The target is a DUF1488 domain-containing protein from Variovorax, and the sequence used may represent a single domain of it. The binder is an antibody Fv made of a heavy chain (HC) and a light chain (LC), each numbered sequentially as shown.

Target sequence: MTNAINLKDSHLIEFSVYSGGQRIICFIRYEALKDHLGATSGSVVDVLEANRGCIDPVAIRVANRTPDGGHVIVETSDL

Starting design: VH: QVQLQQSGAELSKPGASVKMSCKASGYTFTNSSMHWIKQRPGQGLEWIGYIDPDDGDTEYNQNFKDKATLTADKSSSTAYMELSSLTSEDSAVYYCARVDFKGLYWGQGTTLTVSS VL: DIQLTQSPSSLAVSAGDNVTMSCKSSQSLDEGTSRSLFLAWYQQKPGQSPKLLIYWASTRASGVPDRFTGSGSGTDFTLTISRVQVEDLAIYYCHQGDDRRTFGGGTKLEIK

Folding the sequences together gives this model.
Amino acid sequence: MTNAINLKDSHLIEFSVYSGGQRIICFIRYEALKDHLGATSGSVVDVLEANRGCIDPVAIRVANRTPDGGHVIVETSDL
Amino acid sequence: QVQLQQSGAELSKPGASVKMSCKASGYTFTNSSMHWIKQRPGQGLEWIGYIDPDDGDTEYNQNFKDKATLTADKSSSTAYMELSSLTSEDSAVYYCARVDFKGLYWGQGTTLTVSS
Amino acid sequence: DIQLTQSPSSLAVSAGDNVTMSCKSSQSLDEGTSRSLFLAWYQQKPGQSPKLLIYWASTRASGVPDRFTGSGSGTDFTLTISRVQVEDLAIYYCHQGDDRRTFGGGTKLEIK
Repeated sequence: MTNAINLKDSHLIEFSVYSGGQRIICFIRYEALKDHLGATSGSVVDVLEANRGCIDPVAIRVANRTPDGGHVIVETSDL
Repeated sequence: QVQLQQSGAELSKPGASVKMSCKASGYTFTNSSMHWIKQRPGQGLEWIGYIDPDDGDTEYNQNFKDKATLTADKSSSTAYMELSSLTSEDSAVYYCARVDFKGLYWGQGTTLTVSS
Repeated sequence: DIQLTQSPSSLAVSAGDNVTMSCKSSQSLDEGTSRSLFLAWYQQKPGQSPKLLIYWASTRASGVPDRFTGSGSGTDFTLTISRVQVEDLAIYYCHQGDDRRTFGGGTKLEIK
């Protein structure tokens, strides 16, 4: 069961990761999934879900260096 | 650098159709959706819809479903909007804008004048 | 659709003044889904296309001077311009991209 939200008009996917029991709302750009993981616009959700094992730790690392009030965005360069 | 170059000004008559273009350069055309926005003289901004050039997916503001048709050509990196059954209410500047996670980045606009 | 109401519709100030303008959303753009992510401000100078000024309610776009400040959450958002300069003459639009993109009606800033 996925909790990902496909934000098609913005080319982002919203998803949650958990660190220390805390839910962290994160975003990943379509470009990151397309450029590194071979996604198309039609497959971005499937590609994200198939790769959560490597994406979730990256998202937590991005969260740890994101200032309070900032948004956790996984960029192409983070993968 | 990223650029959106829109086609030139159009003068049309009521009842006609017009097709305008938005040529993208400086980024991978299929990595961003293309949005279209209307601005009538002295008035605000109204979102028309978007097209995802990767798979042709579109979504329209309900007010434009019978007015606008969005298409894209991957081989020329060009998005198109066709406006049908023109009336004076369609006289406006029309913008294309690419989206990224920060927001919209706009072309220079195409002025359409519909007059008898 | 989410309606955005901007106020005032226009204001005129002297160079060097501070100004504040409001954008109110008909639905909360708040928490749980990071909906404030989608609140942005655009500046449109006479004869030009709109330019992204503030995104995610409060983050300045590249090249935007720090005298422009976005703030707010939920239904109430504010753009503040400190020490207004002559080149700030523009219409300022708020914009939401959460549920079919909509724009506020704009606030026209004039310099006396």

The site includes helical residues (K8, D9, S10, Y30, E31, K34, D35), strand residues (I5, L7, H11, L12, E14, I25, F27, R29, H71's neighbor I73) and loop residues (T40, S41, G42, H71, E75), with I73 itself lying in a loop. Binder residues are marked HC or LC, and unmarked residues belong to the target. All structures and binding effects described here are computed, and however plausible, they have not been measured.

In the starting design, HC CDR-H1 and CDR-H2 make mostly polar contacts with K8, D9, H11, K34 and S41. CDR-H3 and the LC loops cover L7, L12, F27, H71 and I73, and LC R101 pairs with D9. This design is the current lead at the outset.

Step 1 swaps D to K at HC position 52, G to L at LC position 32 and F to Q at LC position 38, and is predicted to weaken binding greatly. HC D52 hydrogen bonds to H11 and S41, LC F38 rests against L7, and LC G32 grazes E14 and I25. The variant cannot be placed reliably, so its contacts are unknown. Lysine cannot accept hydrogen bonds as aspartate does, and glutamine is a poorer partner for leucine, but neither loss is tested alone.

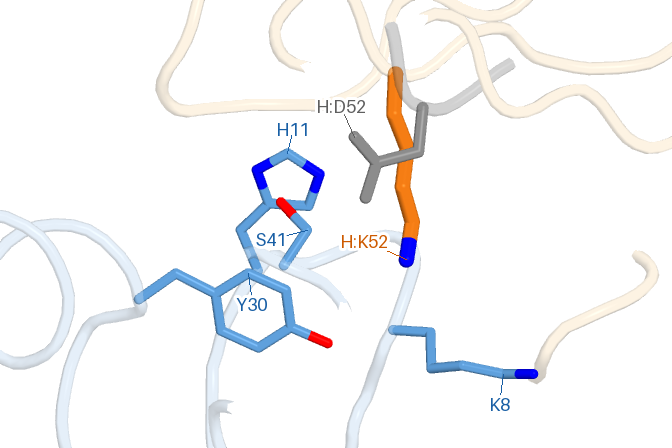
D to K at HC position 52, with the old side chain gray, the new one orange and target residues K8, H11, Y30 and S41 blue. Only one of the repeated predictions is pictured each time, with dashes for its possible hydrogen bonds; the text goes by what most predictions agree on, which may be fewer bonds.

Step 2 makes three HC swaps, D to E at position 54, D to T at position 57 and V to I at position 99, and is predicted to be neutral. HC E54 retains the salt bridge to K34 and the hydrogen bonds to S41, and reaches T40. HC I99 meets S10 as valine does. HC T57 gives up the salt bridge to K8, which suggests that this pairing is dispensable or is offset by the other swaps. The lead is unchanged.

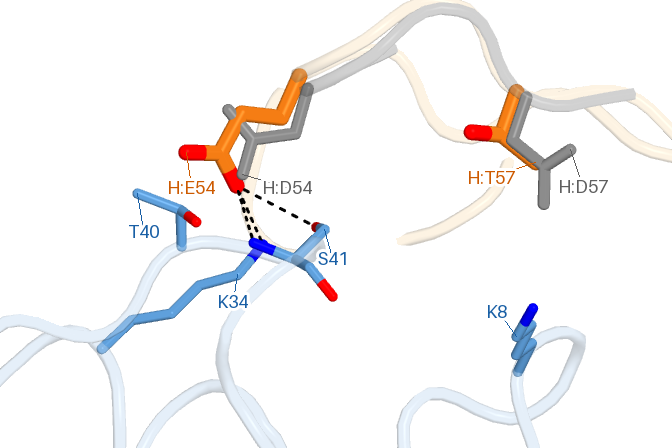
D to E at HC position 54 and D to T at HC position 57, near K8, K34, T40 and S41.

Step 3 combines N to S at HC position 31, D to E at HC position 57 and D to N at HC position 100. The predicted effect is negative. In the current lead, the backbone of HC N31 bonds to H11, HC D57 pairs with K8, and HC D100 only brushes S10 and R29. These contacts do not explain why such conservative swaps do worse, and the variant's orientation is uncertain.

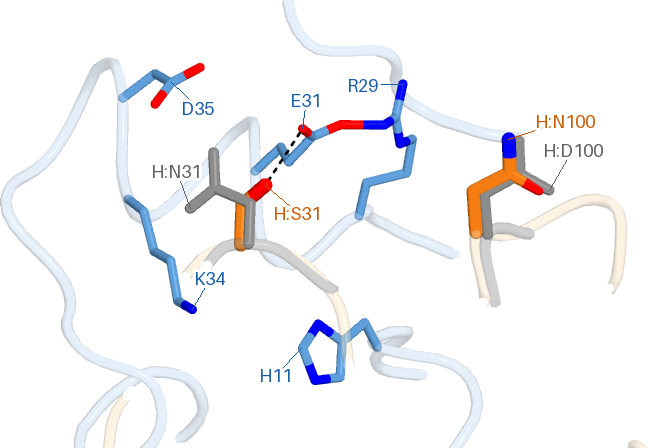
N to S at HC position 31 and D to N at HC position 100, with H11, R29, E31, K34 and D35.

In step 4, a lone swap of F to Y at HC position 101 leaves the score about the same. This CDR-H3 ring lies against L12, R29, I73 and E75. Tyrosine stays on L12 and R29 and hydrogen bonds to E75, while LC F38 gains contact with L12. The ring no longer packs against I73, so the new bond may merely compensate. The swap is not kept.

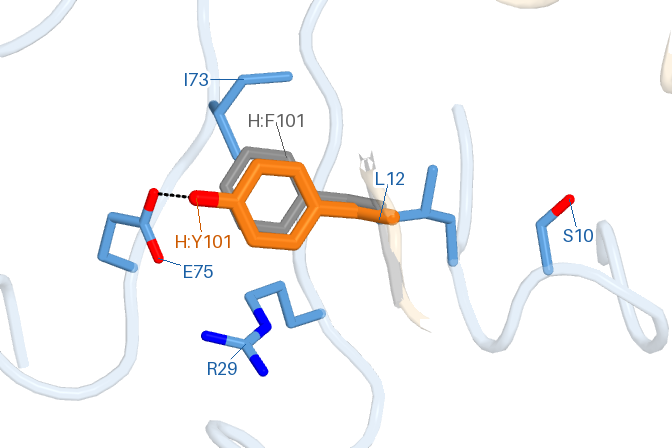
F to Y at HC position 101, among S10, L12, R29, I73 and E75.

Step 5 introduces N to L at HC position 31, D to P at HC position 52 and G to S at LC position 97, and is predicted to diminish binding. No dependable model of the complex emerges. Proline cannot reproduce the bonds from HC D52 to H11 and S41 and may distort CDR-H2. The swaps beside H11 (HC 31) and D9 (LC 97) could also contribute.

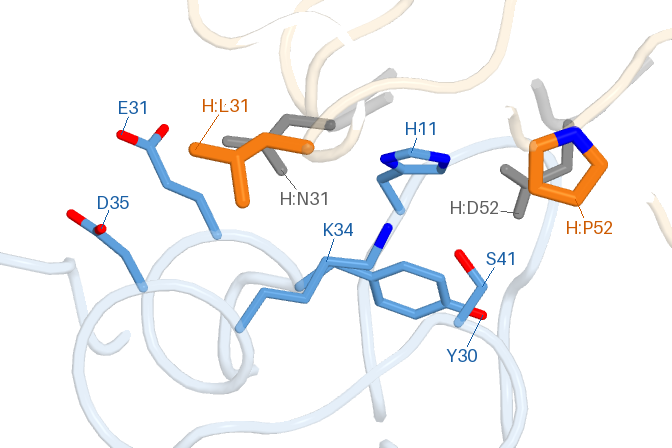
N to L at HC position 31 and D to P at HC position 52, with H11, Y30, E31, K34, D35 and S41.

Step 6 tests G to T at LC position 97, and the predicted effect is negligible. Glycine at this CDR-L3 position skims D9, and threonine skims both D9 and S10. Nearby, HC S33 settles against H11 and LC R101 bonds to the D9 backbone, while HC V99 leaves S10. A small side chain appears to fit without adding much, and the lead stands.

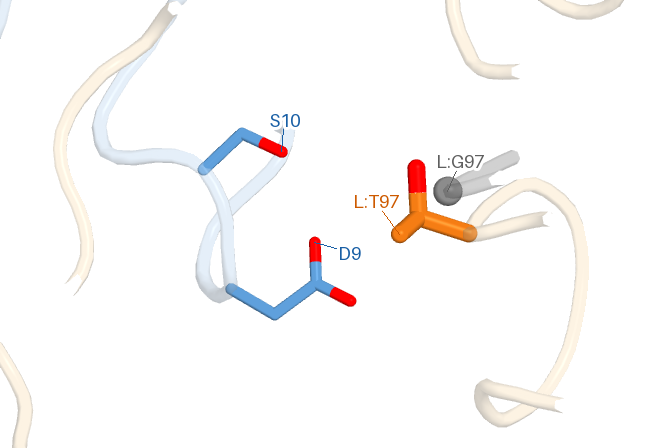
G to T at LC position 97, beside D9 and S10.

Step 7 pairs D to G at HC position 52 with R to K at LC position 101. The variant is far inferior by the score, and its binding mode is unresolved. Glycine has no side chain with which to reach H11 and S41. Lysine keeps the charge of LC R101 but may not match the geometry of its salt bridge to D9 and hydrogen bond to S10.

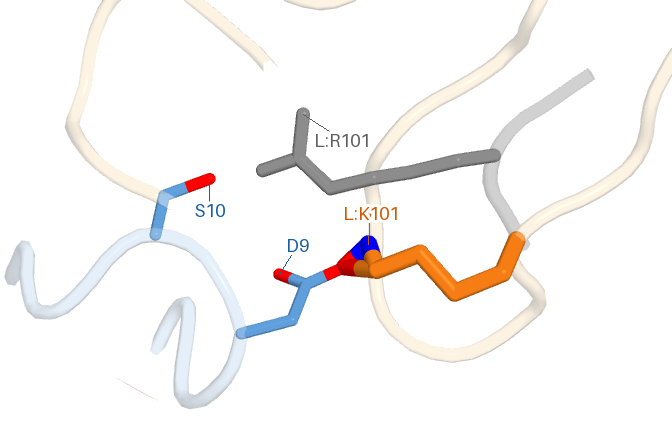
R to K at LC position 101, next to D9 and S10.

Step 8 swaps D to L at HC position 54, G to F at LC position 32 and W to H at LC position 56, and is predicted to be strongly deleterious. Leucine cannot supply the bonds that HC D54 makes to K34 and S41. Histidine offers less surface than LC W56 presents to H71 and I73, and phenylalanine may crowd E14 and I25. Without a trustworthy structure, these explanations remain inferences.

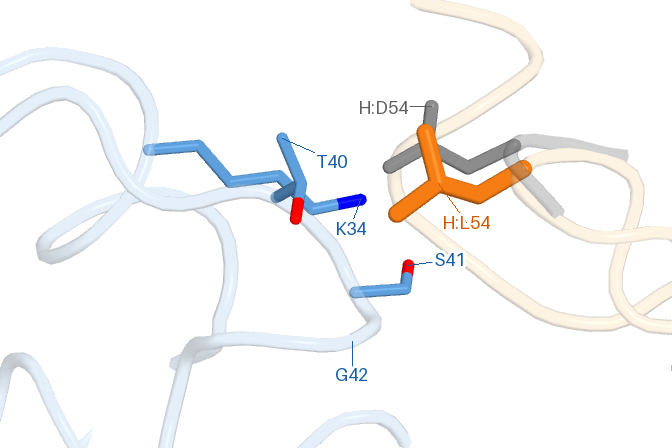
D to L at HC position 54, overlaid on the earlier design's pose, with K34, T40, S41 and G42.

In step 9, D to I at HC position 52 and W to Q at LC position 56 are together predicted to weaken binding. The model does not settle on an arrangement. The swaps remove a polar partner for H11 and S41 and an aromatic cover for H71 and I73. Every replacement of HC D52 so far accompanies a worse result, although always alongside other swaps.

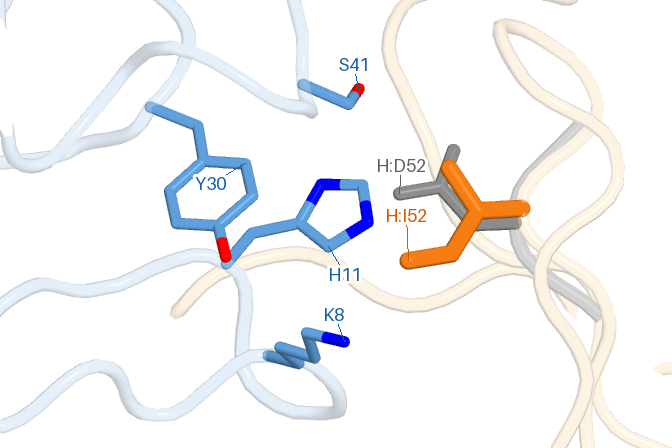
D to I at HC position 52, with K8, H11, Y30 and S41.

Step 10 alters CDR-H2 with Y to F at HC position 50 and D to Y at HC position 55, and the result is inferior by the score. HC Y50 lies against D9, while HC D55 sits at the fringe of S41 and G42. A bulky ring may fit poorly beside that loop, or the lost hydroxyl may matter near D9. The variant's placement is too uncertain to tell.

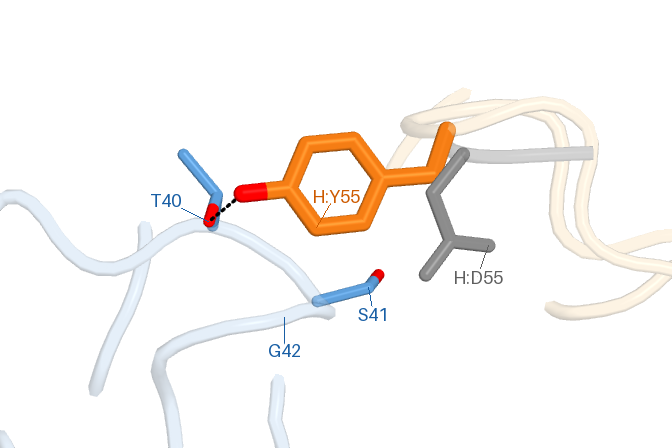
D to Y at HC position 55, beside T40, S41 and G42.

Step 11 brings together Y to L at HC position 50, D to S at HC position 54 and L to P at LC position 37. Its predicted effect is negative, and no credible docking results. Serine cannot form a salt bridge with K34, leucine removes the ring beside D9, and proline may reshape CDR-L1 where LC L37 meets F27 and H71. The starting design remains the current lead.

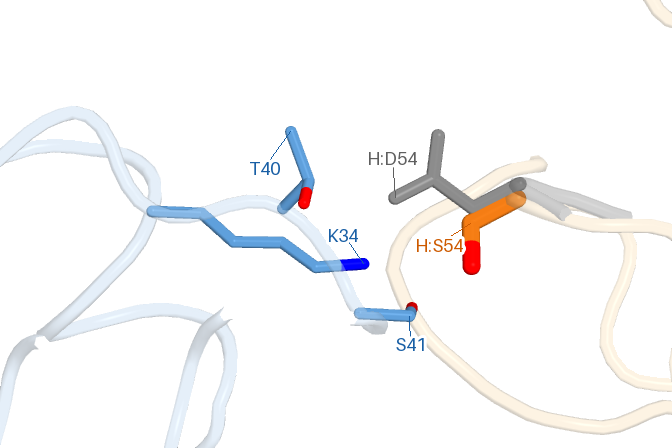
D to S at HC position 54, superimposed on the earlier design's pose, with K34, T40 and S41.

Step 12 combines F to Y at HC position 101 with S to I at LC position 36, and is predicted to boost binding. LC S36 has no stable contact, whereas LC I36 lies against F27 and H71, taking over F27 from LC L37. HC Y101 bonds to E75 and this time keeps I73. Among other shifts, HC N31 bonds to D35 and HC D54 reaches T40, while HC H35 and HC V99 lose packing on D9 and S10, respectively. Because tyrosine alone is neutral in step 4, the gain probably comes from isoleucine covering an aromatic patch, by itself or in concert with tyrosine. Both swaps enter the current lead.

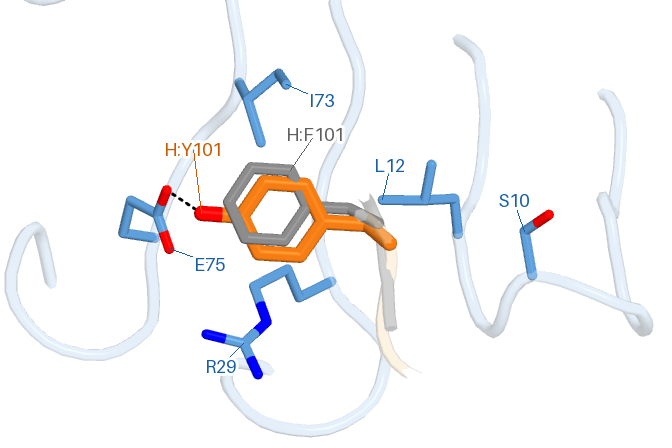
F to Y at HC position 101, with S10, L12, R29, I73 and E75.

Step 13 applies D to E at HC position 54 and R to E at LC position 35, and is predicted to be deleterious. HC E54 still engages K34, T40 and S41, although HC D52 loses its bond to H11. LC E35 stays against I25 and gains a backbone hydrogen bond to E14, but it also brings a negative charge close to that glutamate. Since HC E54 appears in the neutral step 2, this repulsion is the likelier cause. Neither swap is kept.

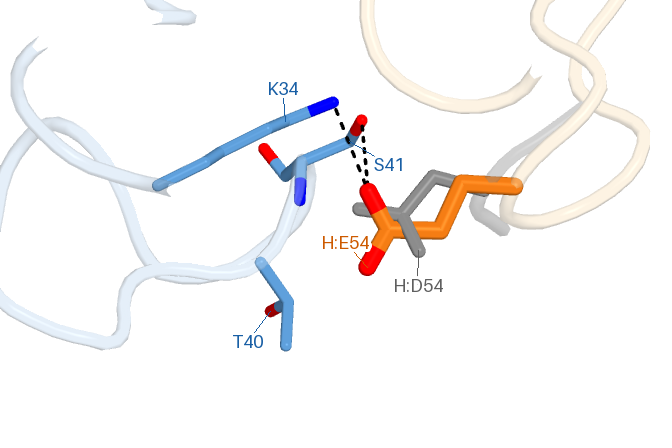
D to E at HC position 54, with K34, T40 and S41.

Step 14 makes three LC swaps, R to A at position 35, R to G at position 100 and R to H at position 101, and is predicted to strengthen binding. LC A35 keeps the I25 contact and makes the backbone bond to E14 without an opposing acid. LC G100 just reaches D9, where arginine has no lasting contact. LC H101 replaces the salt bridge to D9 with a hydrogen bond. Elsewhere, HC N31, HC Y50 and HC D54 lose their contacts with D35, D9 and T40, respectively, and acidic HC E59 ends up near D9. The contacts do not clearly explain the net gain, and no single swap can be credited. All three are carried forward.

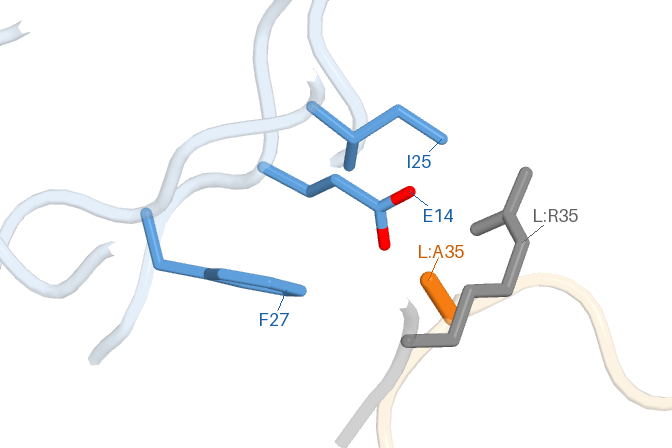
R to A at LC position 35, with E14, I25 and F27.

Step 15 swaps V to N at HC position 99, which is predicted to be beneficial. Valine makes only marginal contact with D9 in the current lead, whereas asparagine hydrogen bonds to both its side chain and its backbone. HC S33 shifts from H11 to the D9 backbone, HC Y50 returns to D9, and HC E59 is no longer close to it. HC Y101 picks up S10 as LC F38 releases it. The gain belongs to this one swap, probably because an amide can satisfy polar groups that valine, or the isoleucine of step 2, cannot. The swap is kept.

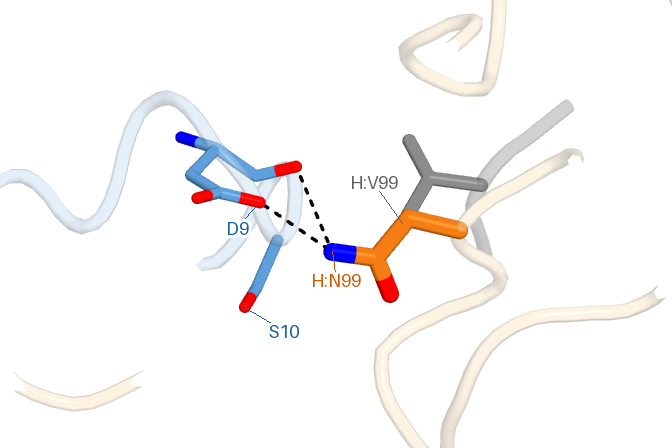
V to N at HC position 99, with D9 and S10.

The resulting design is the best overall. It carries HC N99, HC Y101, LC A35, LC I36, LC G100 and LC H101, is far superior to the start by the score, and has a confidently modelled interface.

Final design: VH: QVQLQQSGAELSKPGASVKMSCKASGYTFTNSSMHWIKQRPGQGLEWIGYIDPDDGDTEYNQNFKDKATLTADKSSSTAYMELSSLTSEDSAVYYCARNDYKGLYWGQGTTLTVSS VL: DIQLTQSPSSLAVSAGDNVTMSCKSSQSLDEGTSAILFLAWYQQKPGQSPKLLIYWASTRASGVPDRFTGSGSGTDFTLTISRVQVEDLAIYYCHQGDDGHTFGGGTKLEIK

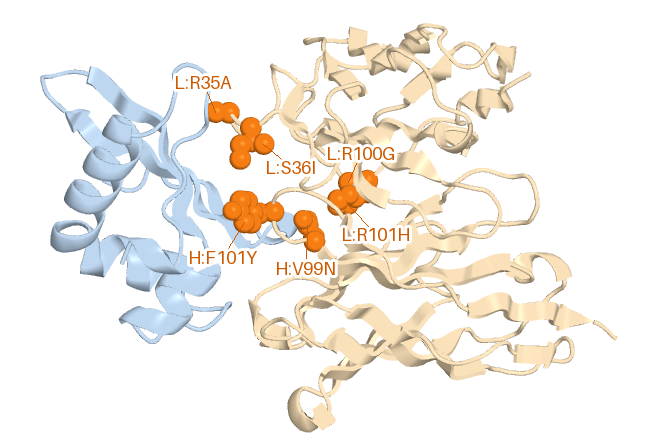
The whole final complex, with the target pale blue, the binder pale orange and side chains that differ from the start as orange spheres.

The predictions favor a binder that surrounds D9 with hydrogen-bonding partners, here HC N99, HC S33 and LC H101, with HC H35 and HC Y50 packed alongside. A salt bridge to D9 does not appear necessary. They also favor aspartate at HC 52 for H11 and S41, and an acid at HC 54 for K34 and S41. The pairing of HC D57 with K8 seems less important.

Across the rest of the site, the models favor nonpolar and aromatic cover: isoleucine at LC 36 for F27 and H71, tryptophan at LC 56 for H71 and I73, phenylalanine at LC 38 for L7, and an aromatic ring at HC 101 for L12, R29 and I73, where tyrosine also bonds to E75. A small, uncharged residue suits LC 35. The predictions argue against an acid beside E14, removing the acid at HC 52 or 54, shrinking LC W56, and adding bulk at LC 32 or HC 55, although each of these warnings rests on swaps made in combination.